# Minibinder design against a Spiroplasma SGNH/GDSL hydrolase family protein

Target sequence: MKSLIKQHSDFYNDDLVFINIGTNDLMWIIDHNITDIDNAINKIINKLDEDLTELINKNIKKIVITNIADMGLIPNYKETINQQPMTNLVNKFNLKLTEEIKKANKNFEKTNIKEYDVFSKFNKLFEQFKNRGSQYQDSNASKIDINTLRTCLKSFRE

Starting binder, 93 residues: DDDDDDDVYVLKKTVELDDLVLRVIVVISFKKDGDLEVNVSFTVKRKGGKKYRFRVIFEEVSADNDEELRKRVRAIAFQALAIAFAIIDFVSE

Here is the predicted structure of the unmutated complex.
């Protein structure tokens, strides 16, 4: 098997870079009943700052930071007792993220950092694509196939 | 250290939405310490138009067991879908 990691390094030189972080940490907070939410969010924000600094040091000029789409709607939490807590946590994190992006724009004057609000737009876009997928019969419009990762996970854990 | 990342998995998907062709490349690296690194890249082209390239940076994934790891990967796939929608919105301007 050929590694695509080497091919992806070429994309950094010419690409618009999107950053989406916090998903793993927000799930950790809910799944492990973390009570000091503010401290946990601050740790995520610090990781973002480190990533931004690294990208800027590599002369990446165009950065888009997305917020986190509503994870209360993913199968792990949807229609469970943790749905509303996860949605509330995502909203709180997204507010802090907006503040951090404003701060980063002040600190990194030569880099244009934009925020994209996927949380607000996701439901509209998801319904739009769900309807199109049904009408167009496009098997490649499906979700990322988790079953393929399942095979890899099994081989790794054994 | 030959064995560190022998378990690299690559998933490629092409999604057609109207006049857009999206190619998604997911590279998953399994580290010896049980950590999972996920990198997602998007290539978007309007038929007969300009090609755009995007790199998406996600956090490193840690999980204590297979069930938790599946949950983490599924959540990242959900965010990757949201970002694909954002990219389509961007190129439609």
């Amino acid at each position: 098997m050929k590694s695509l990691i080497k091919q992806h390094s070429d994309f950094y030189n010419d690409d618009l870079v999107f950053i989406n972080i916090g998903t793993n940490d927000l799930m950790w907070i809910i799944d492990h009943n973390i009570t000091d939410i503010d401290n946990a969010i601050n740790k995520i924000i610090n990781k973002l700052d480190e990533d931004l600094t690294e990208l800027i040091n590599k002369n990446i000029k165009k950065i888009v930071i997305t917020n986190i789409a509503d994870m209360g709607l993913i199968p792990n939490y949807k229609e469970t007792i943790n749905q509303q807590p996860m949605t509330n946590l995502v909203n709180k994190f997204n507010l802090k993220l907006t503040e951090e992006i404003k701060k980063a724009n002040k600190n990194f004057e030569k880099t244009n950092i934009k925020e994209y609000d996927v949380f607000s737009k996701f439901n509209k876009l998801f319904e739009q694509f769900k309807n199109r997928g049904s009408q167009y019969q496009d098997s490649n419009a499906s979700k990322i196939d988790i079953n393929t990762l399942r095979t890899c996970l099994k081989s790794f854990r054994e | 250290d030959d064995d560190d990342d022998d378990d690299v998995y690559v998933l490629k998907k092409t999604v057609e939405l109207d006049d857009l062709v999206l190619r998604v490349i997911v590279v998953i690296s399994f580290k010896k310490d049980g950590d999972l690194e996920v990198n997602v890249s998007f290539t978007v082209k309007r038929k007969g138009g300009k090609k755009y390239r995007f790199r998406v940076i996600f956090e490193e994934v840690s999980a204590d067991n297979d069930e938790e790891l599946r949950k983490r990967v599924r959540a990242i796939a959900f965010q990757a879908l949201a970002i694909a929608f954002a990219i389509i919105d961007f190129v439609s301007e």

The starting binder paired its fourth strand with the target's Leu16–Asn20 strand. Binder Glu59, in the following loop, hydrogen-bonded to the target backbone at Gly22–Asn24, and the binder's helix lay across target Met27, Phe18, Tyr116 and Phe122.

All structures and outcomes here were computed, not measured, and real binding may differ. Each step was made on the running best and compared with it.

## Step 1: Glu59Lys, Val61Met, Gln79Arg

These substitutions were predicted to impair binding, and the starting design stayed. No reliable pose emerged. Binder Val61 had only grazed the target, but Glu59 and helix residue Gln79 had both hydrogen-bonded to its backbone, so placing positive charges there may have been disruptive.

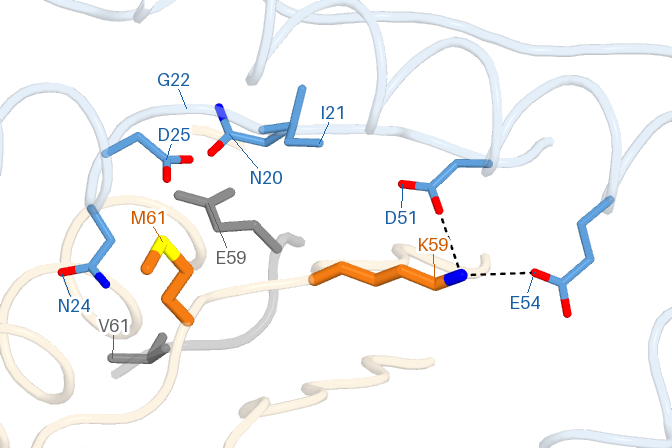
Glu59Lys and Val61Met near target Gly22, Asn24 and Asp25, with old side chains gray, new ones orange and target residues blue. The close-ups each come from a single predicted structure, whose polar contacts are dashed; the text counts only contacts that most of the models share.

## Step 2: Arg55Lys, Phe78His, Phe90Glu

Predicted affinity was higher, and all three were carried forward. Binder Lys55 preserved the strand pairing. In the helix, His78 touched target Ile74 and Pro75, giving up Ala69, Asp70 and Phe122, while position 90 moved from target Leu16 to Ile5. The pose shifted, and these contacts do not clearly explain the gain.

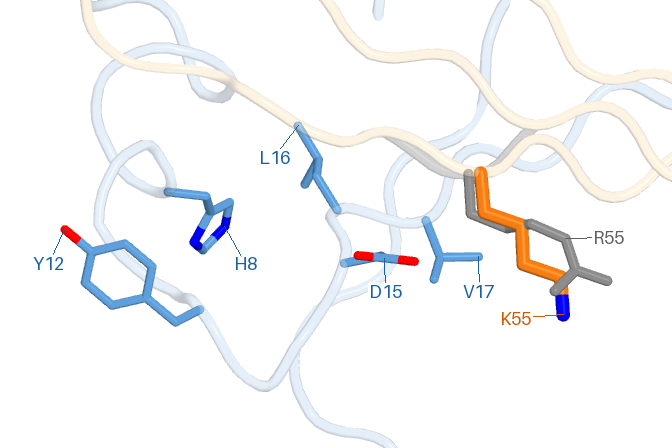
Arg55Lys beside target Asp15, Leu16 and Val17.

## Step 3: Lys50Tyr, Glu59Leu, Glu90Met

This set was predicted to weaken binding and was dropped. Binder Leu59 touched target Met1 but, lacking a carboxylate, lost the hydrogen bonds to Gly22–Asn24. Part of the strand pairing also went. Together these losses probably outweighed Met90's new packing on target Phe18 and Tyr116. Loop residue Tyr50 made no lasting contact.

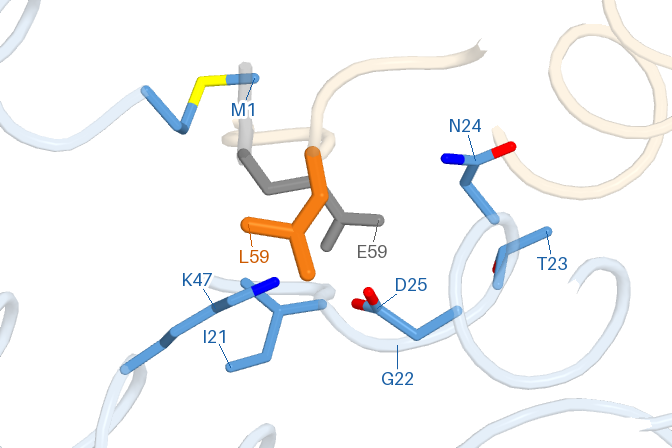
Glu59Leu near target Met1 and Ile21–Asn24.

## Step 4: Glu59Asp

Predicted affinity was essentially unchanged, so the running best stood. In a shifted pose, the shorter acid touched target Ile21, lost its hydrogen bonds and sat near the like charge of target Asp25. Why this cost so little was unclear.

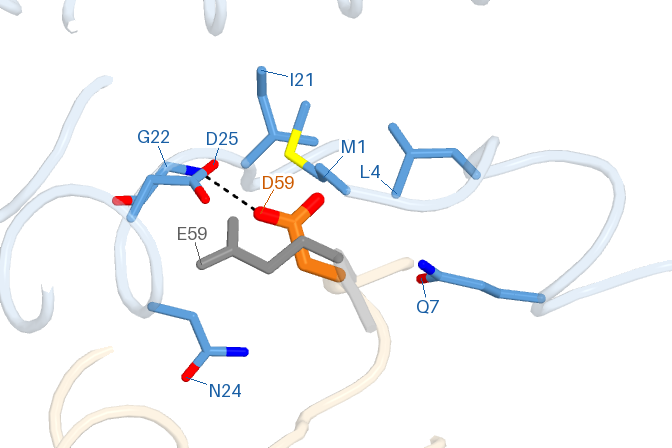
Glu59Asp near target Ile21, Asn24 and Asp25.

## Step 5: Glu16Asp, Phe58Leu, Glu59Asp

The trio made little difference to predicted binding and was not kept. Here binder Asp59 held the bonds to the target's Gly22–Asn24 backbone, while Leu58 still packed on target Asn20 and added a backbone bond to Gln7. Binder Asp16 hardly made contact, but its strand gained target Phe129 and Arg132, perhaps offsetting packing lost elsewhere.

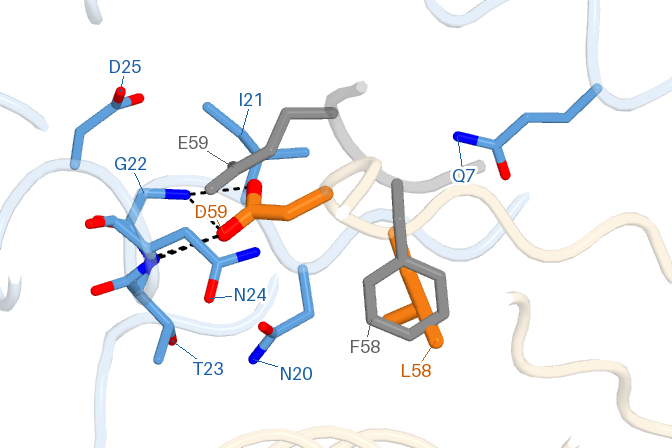
Phe58Leu and Glu59Asp near target Gln7 and Asn20–Asn24.

## Step 6: Phe58Met

Binding was predicted to stay about level, and Phe58 remained. The methionine traded packing on target Asn20 for a backbone bond to Gln7 as the pose moved. An aromatic ring appeared dispensable at this strand position.

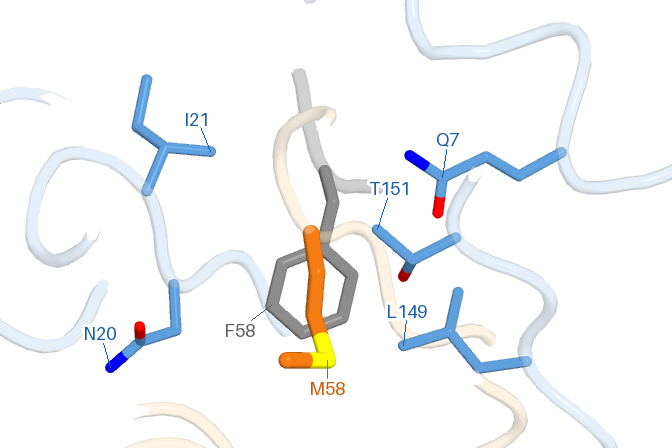
Phe58Met near target Gln7 and Asn20.

## Step 7: Leu69Tyr, Asp89Ile, Glu90Lys

With these helix substitutions, predicted affinity was lower, and none was retained. Binder Ile89 kept target Leu125 but could not form aspartate's salt bridge to Lys121. Neither Tyr69 nor Lys90 held a steady contact. Removing two acids near a target lysine was a plausible cause.

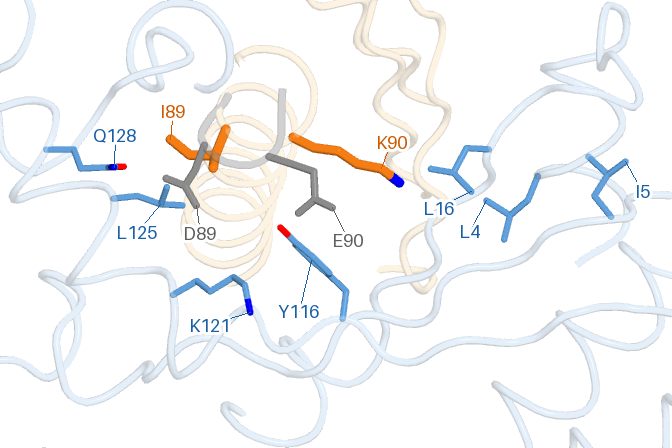
Asp89Ile and Glu90Lys near target Ile5, Lys121 and Leu125.

## Step 8: Lys13Phe, Arg70Glu, Ile83Val

The combination was predicted to improve binding and became the running best. On the binder's first strand, Phe13 packed on target Leu149, where lysine had found no partner. In the helix, Glu70 made no steady contact, and Val83 kept target Asn20 while losing Thr66 and Val118. The new hydrophobic contact may have helped, as may a salt bridge from binder Arg53 to target Asp14 in the shifted pose.

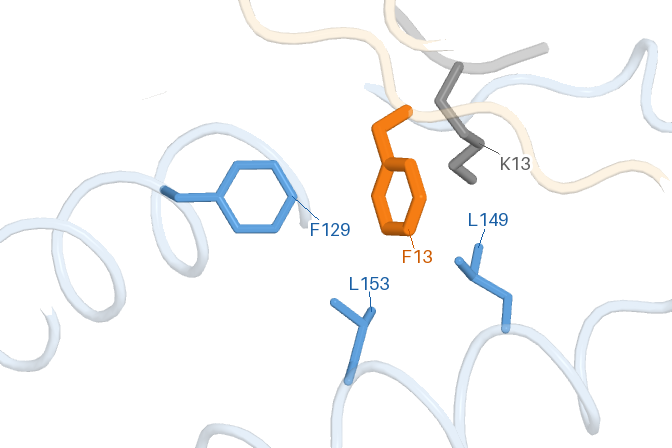
Lys13Phe near target Phe129, Leu149 and Leu153, with the old binder laid onto the new pose.

## Step 9: Phe54Val, Arg74Ile, Ile87Val

These three were predicted to strengthen binding and were adopted. Strand residue Val54 and helix residue Val87 both still touched target Phe18, although position 54 lost Leu16. Binder Ile74 packed on target Pro75, as arginine had, and binder Leu11 replaced Phe13 against target Leu149. Smaller side chains may have let the binder settle better around the target's Phe18 ring.

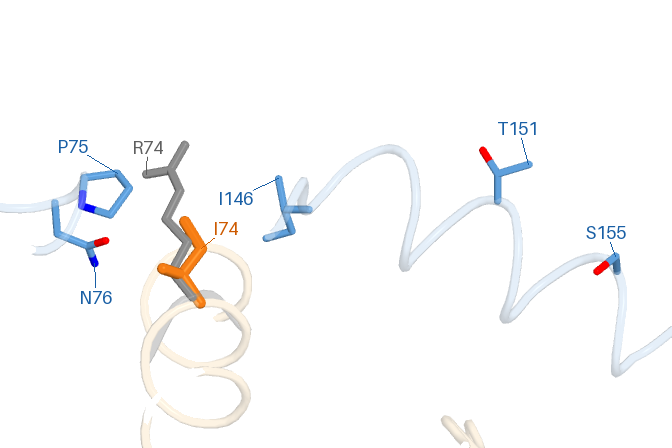
Arg74Ile beside target Pro75 and Asn76.

## Step 10: Glu59Ser, Glu68Arg, Asp89Glu

No clear change in affinity was predicted, and the running best held. Binder Ser59 lost the hydrogen bonds to the target loop, keeping only Ile21. In the helix, Arg68 reached target Asp31 and the longer Glu89 formed a salt bridge with target Lys121, which may have compensated.

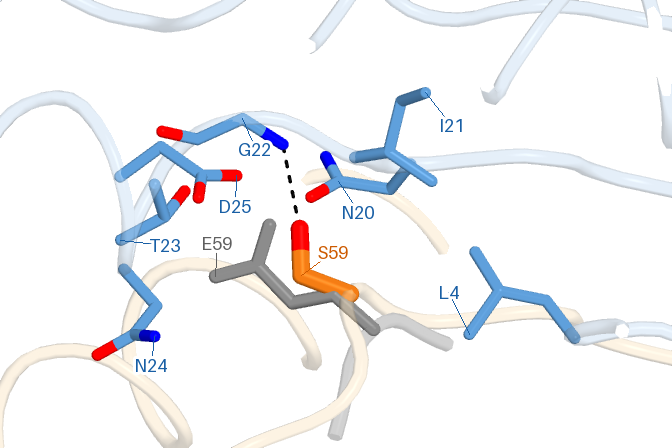
Glu59Ser near target Asn20–Asp25.

## Step 11: Leu11Ile, Thr14Ser, Phe85Tyr

Predicted binding was much as before, and the set was left behind. On the first strand, Ile11 lost target Leu149 and Ser14 made no stable contact. Helix residue Tyr85 kept target Leu125 and Phe129 but lost Phe122 and Phe126. Renewed packing of binder Val56 on target Phe18 may have softened these losses.

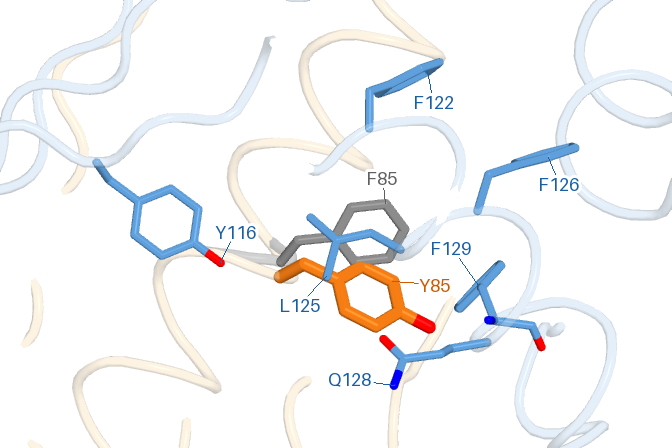
Phe85Tyr among target Phe122, Leu125, Phe126 and Phe129.

## Step 12: Glu59Asp

On this background, the substitution was predicted to improve binding and was kept. The aspartate retained the bonds to the target's Gly22–Asn24 backbone without glutamate's close approach to target Asp25, probably easing repulsion. Binder Gln79, Phe85 and Glu90 also gained packing on target Asn20, Tyr116 and Lys62, respectively. The same substitution had been neutral in step 4, so its value depended on the surrounding design.

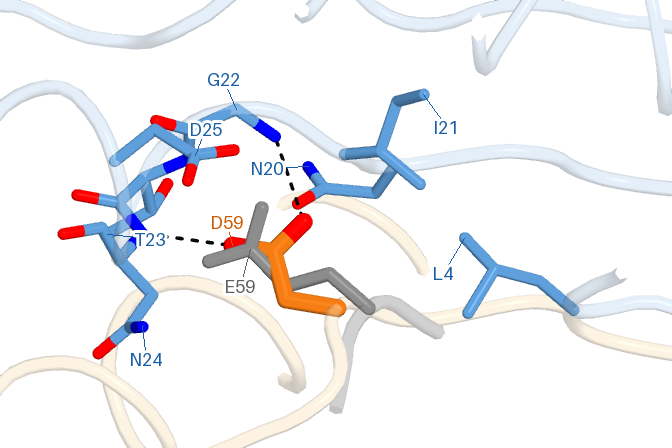
Glu59Asp beside target Gly22–Asp25.

## Step 13: Tyr9Lys, Val10Glu, Glu70Met

Predicted affinity was lower, and the substitutions were discarded. None of these positions held a target contact before or after, so the effect was probably indirect. Charges at 9 and 10 may have unsettled the binder's first strand, where neighboring Leu11 lost target Leu149.

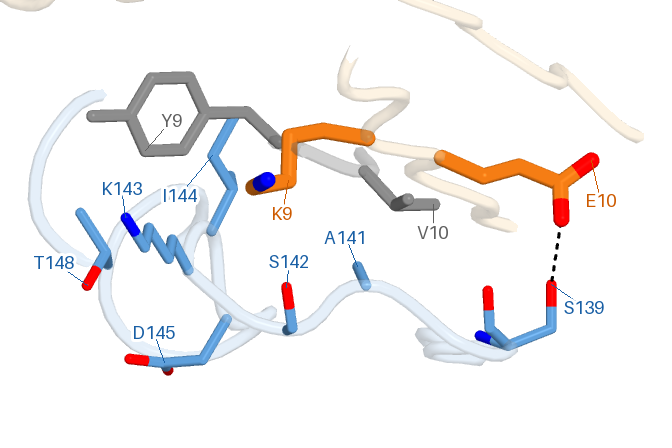
Tyr9Lys and Val10Glu near target Ser139, Lys143 and Asp145.

## Step 14: Val8Thr, Ile74Thr, Phe85Tyr

These more polar residues were predicted to weaken binding and were set aside. Binder Thr8 stayed off the interface, and Thr74 still touched target Pro75. Tyr85 lost target Tyr116, Phe122 and Phe126, suggesting that its hydroxyl fitted this hydrophobic patch poorly, although step 11 had tolerated it.

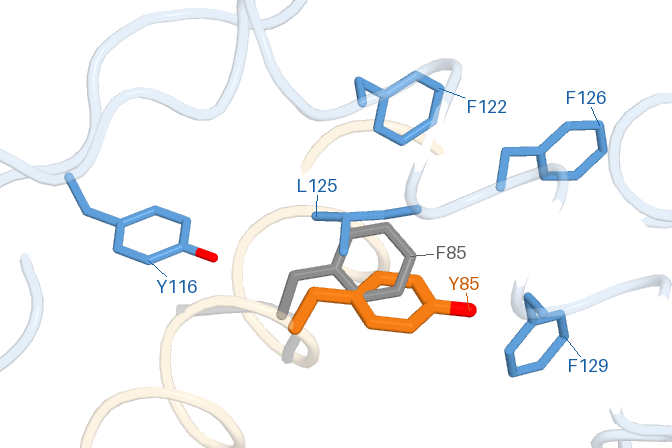
Phe85Tyr near target Tyr116, Phe122 and Phe126.

## Step 15: Val56Phe, Arg72Tyr, Glu90Phe

Predicted affinity was much lower, leaving the running best in place. Binder Phe56 added packing on target Phe18, and Phe90 lay on Leu16, Phe18 and Val64. However, position 90 lost its salt bridges to target Lys62 and Lys114, and Tyr72 lost arginine's hydrogen bond to target Asn24. The extra aromatic packing apparently could not replace these polar interactions.

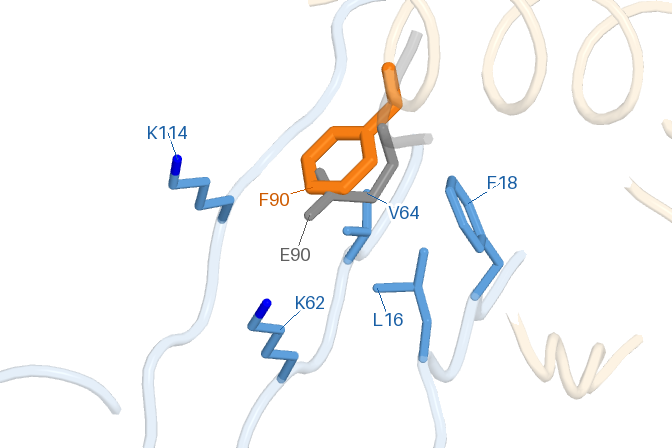
Glu90Phe near target Phe18, Lys62 and Lys114.

## Step 16: Val8Thr, Phe58Thr, Phe85Tyr

This combination was predicted to impair binding and was not adopted. Binder Thr8 again made no contact, and Thr58 preserved the backbone bond to target Gln7. Tyr85 lost target Tyr116 and Phe122, while binder Glu90 lost its packing on target Lys62. The cost could have come from the helix or from either strand substitution.

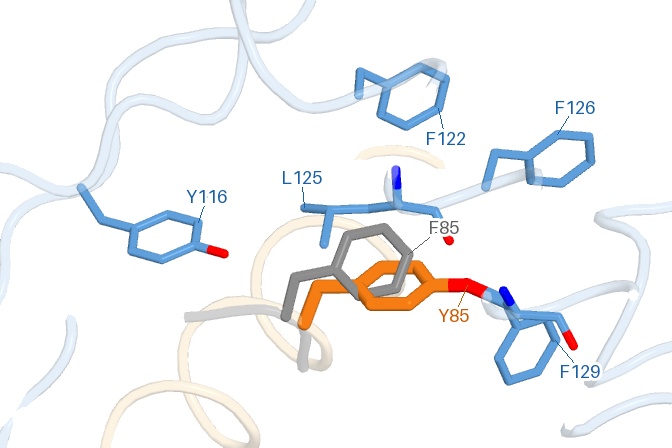
Phe85Tyr near target Tyr116, Phe122 and Leu125.

## Step 17: Arg72Val, Phe85Tyr, Val87Ile

These helix substitutions left predicted affinity about the same and were not carried forward. Binder Val72 only brushed target Asn24, Tyr85 kept just Leu125, and Ile87 still packed on Phe18. A new hydrogen bond from binder Asp89 to target Tyr116 may have helped, but the contacts did not fully explain the tolerance.

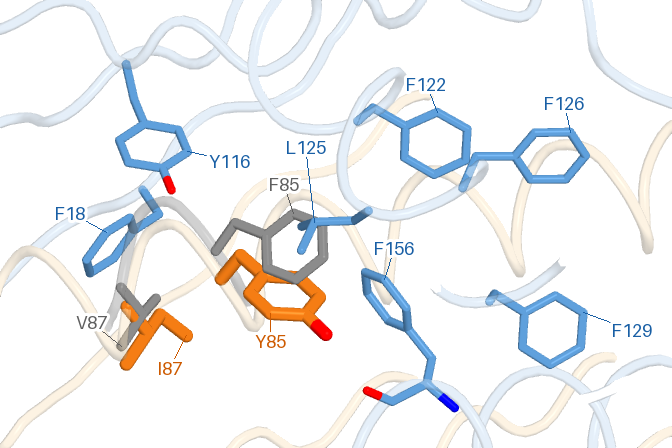
Phe85Tyr and Val87Ile near target Phe18, Tyr116 and Leu125.

## The final design

The best design came from step 12 and carried the substitutions of steps 2, 8, 9 and 12. Its predicted affinity was much higher than the starting binder's, and its interface was modelled with confidence.

Final binder: DDDDDDDVYVLKFTVELDDLVLRVIVVISFKKDGDLEVNVSFTVKRKGGKKYRVKVIFDEVSADNDEELEKRVIAIAHQALAVAFAVIDEVSE

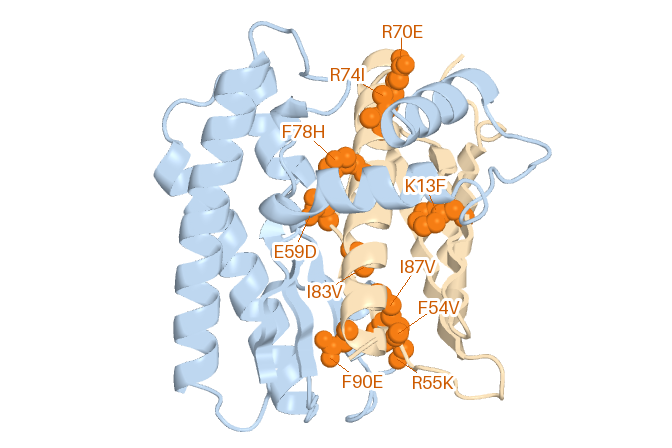
The final complex, with the target pale blue, the binder pale orange and side chains that differ from the start as orange spheres.

## What the predictions favor

The predictions favor a binder whose residues 53–57 pair with the target's Leu16–Asn20 strand, followed by an acid at 59 that bonds to the target's Gly22–Asn24 backbone. Aspartate suited the final design, the only gain traced to a single substitution. Serine was tolerated there, whereas lysine and leucine appeared only in designs predicted to be weaker.

Around target Phe18, the favored binder has compact hydrophobic residues, with valine at 54, 83 and 87. Binder Phe85 covers the target patch of Tyr116, Phe122, Leu125, Phe126 and Phe129, where tyrosine always made fewer contacts and never accompanied a gain. Hydrophobic residues at binder 11, 13 and 15 extend the interface to target Leu149, Tyr136 and Phe129.

At the end of the helix, the predictions favor acids at 89 and 90, with Glu90 meeting target Lys62 and Lys114. Binder positions 58 and 72 appear more forgiving. Patterns to avoid, each seen only in combined substitutions, are losing the acid at 90, adding several aromatics in place of polar contacts, and placing charges at binder positions 9 and 10.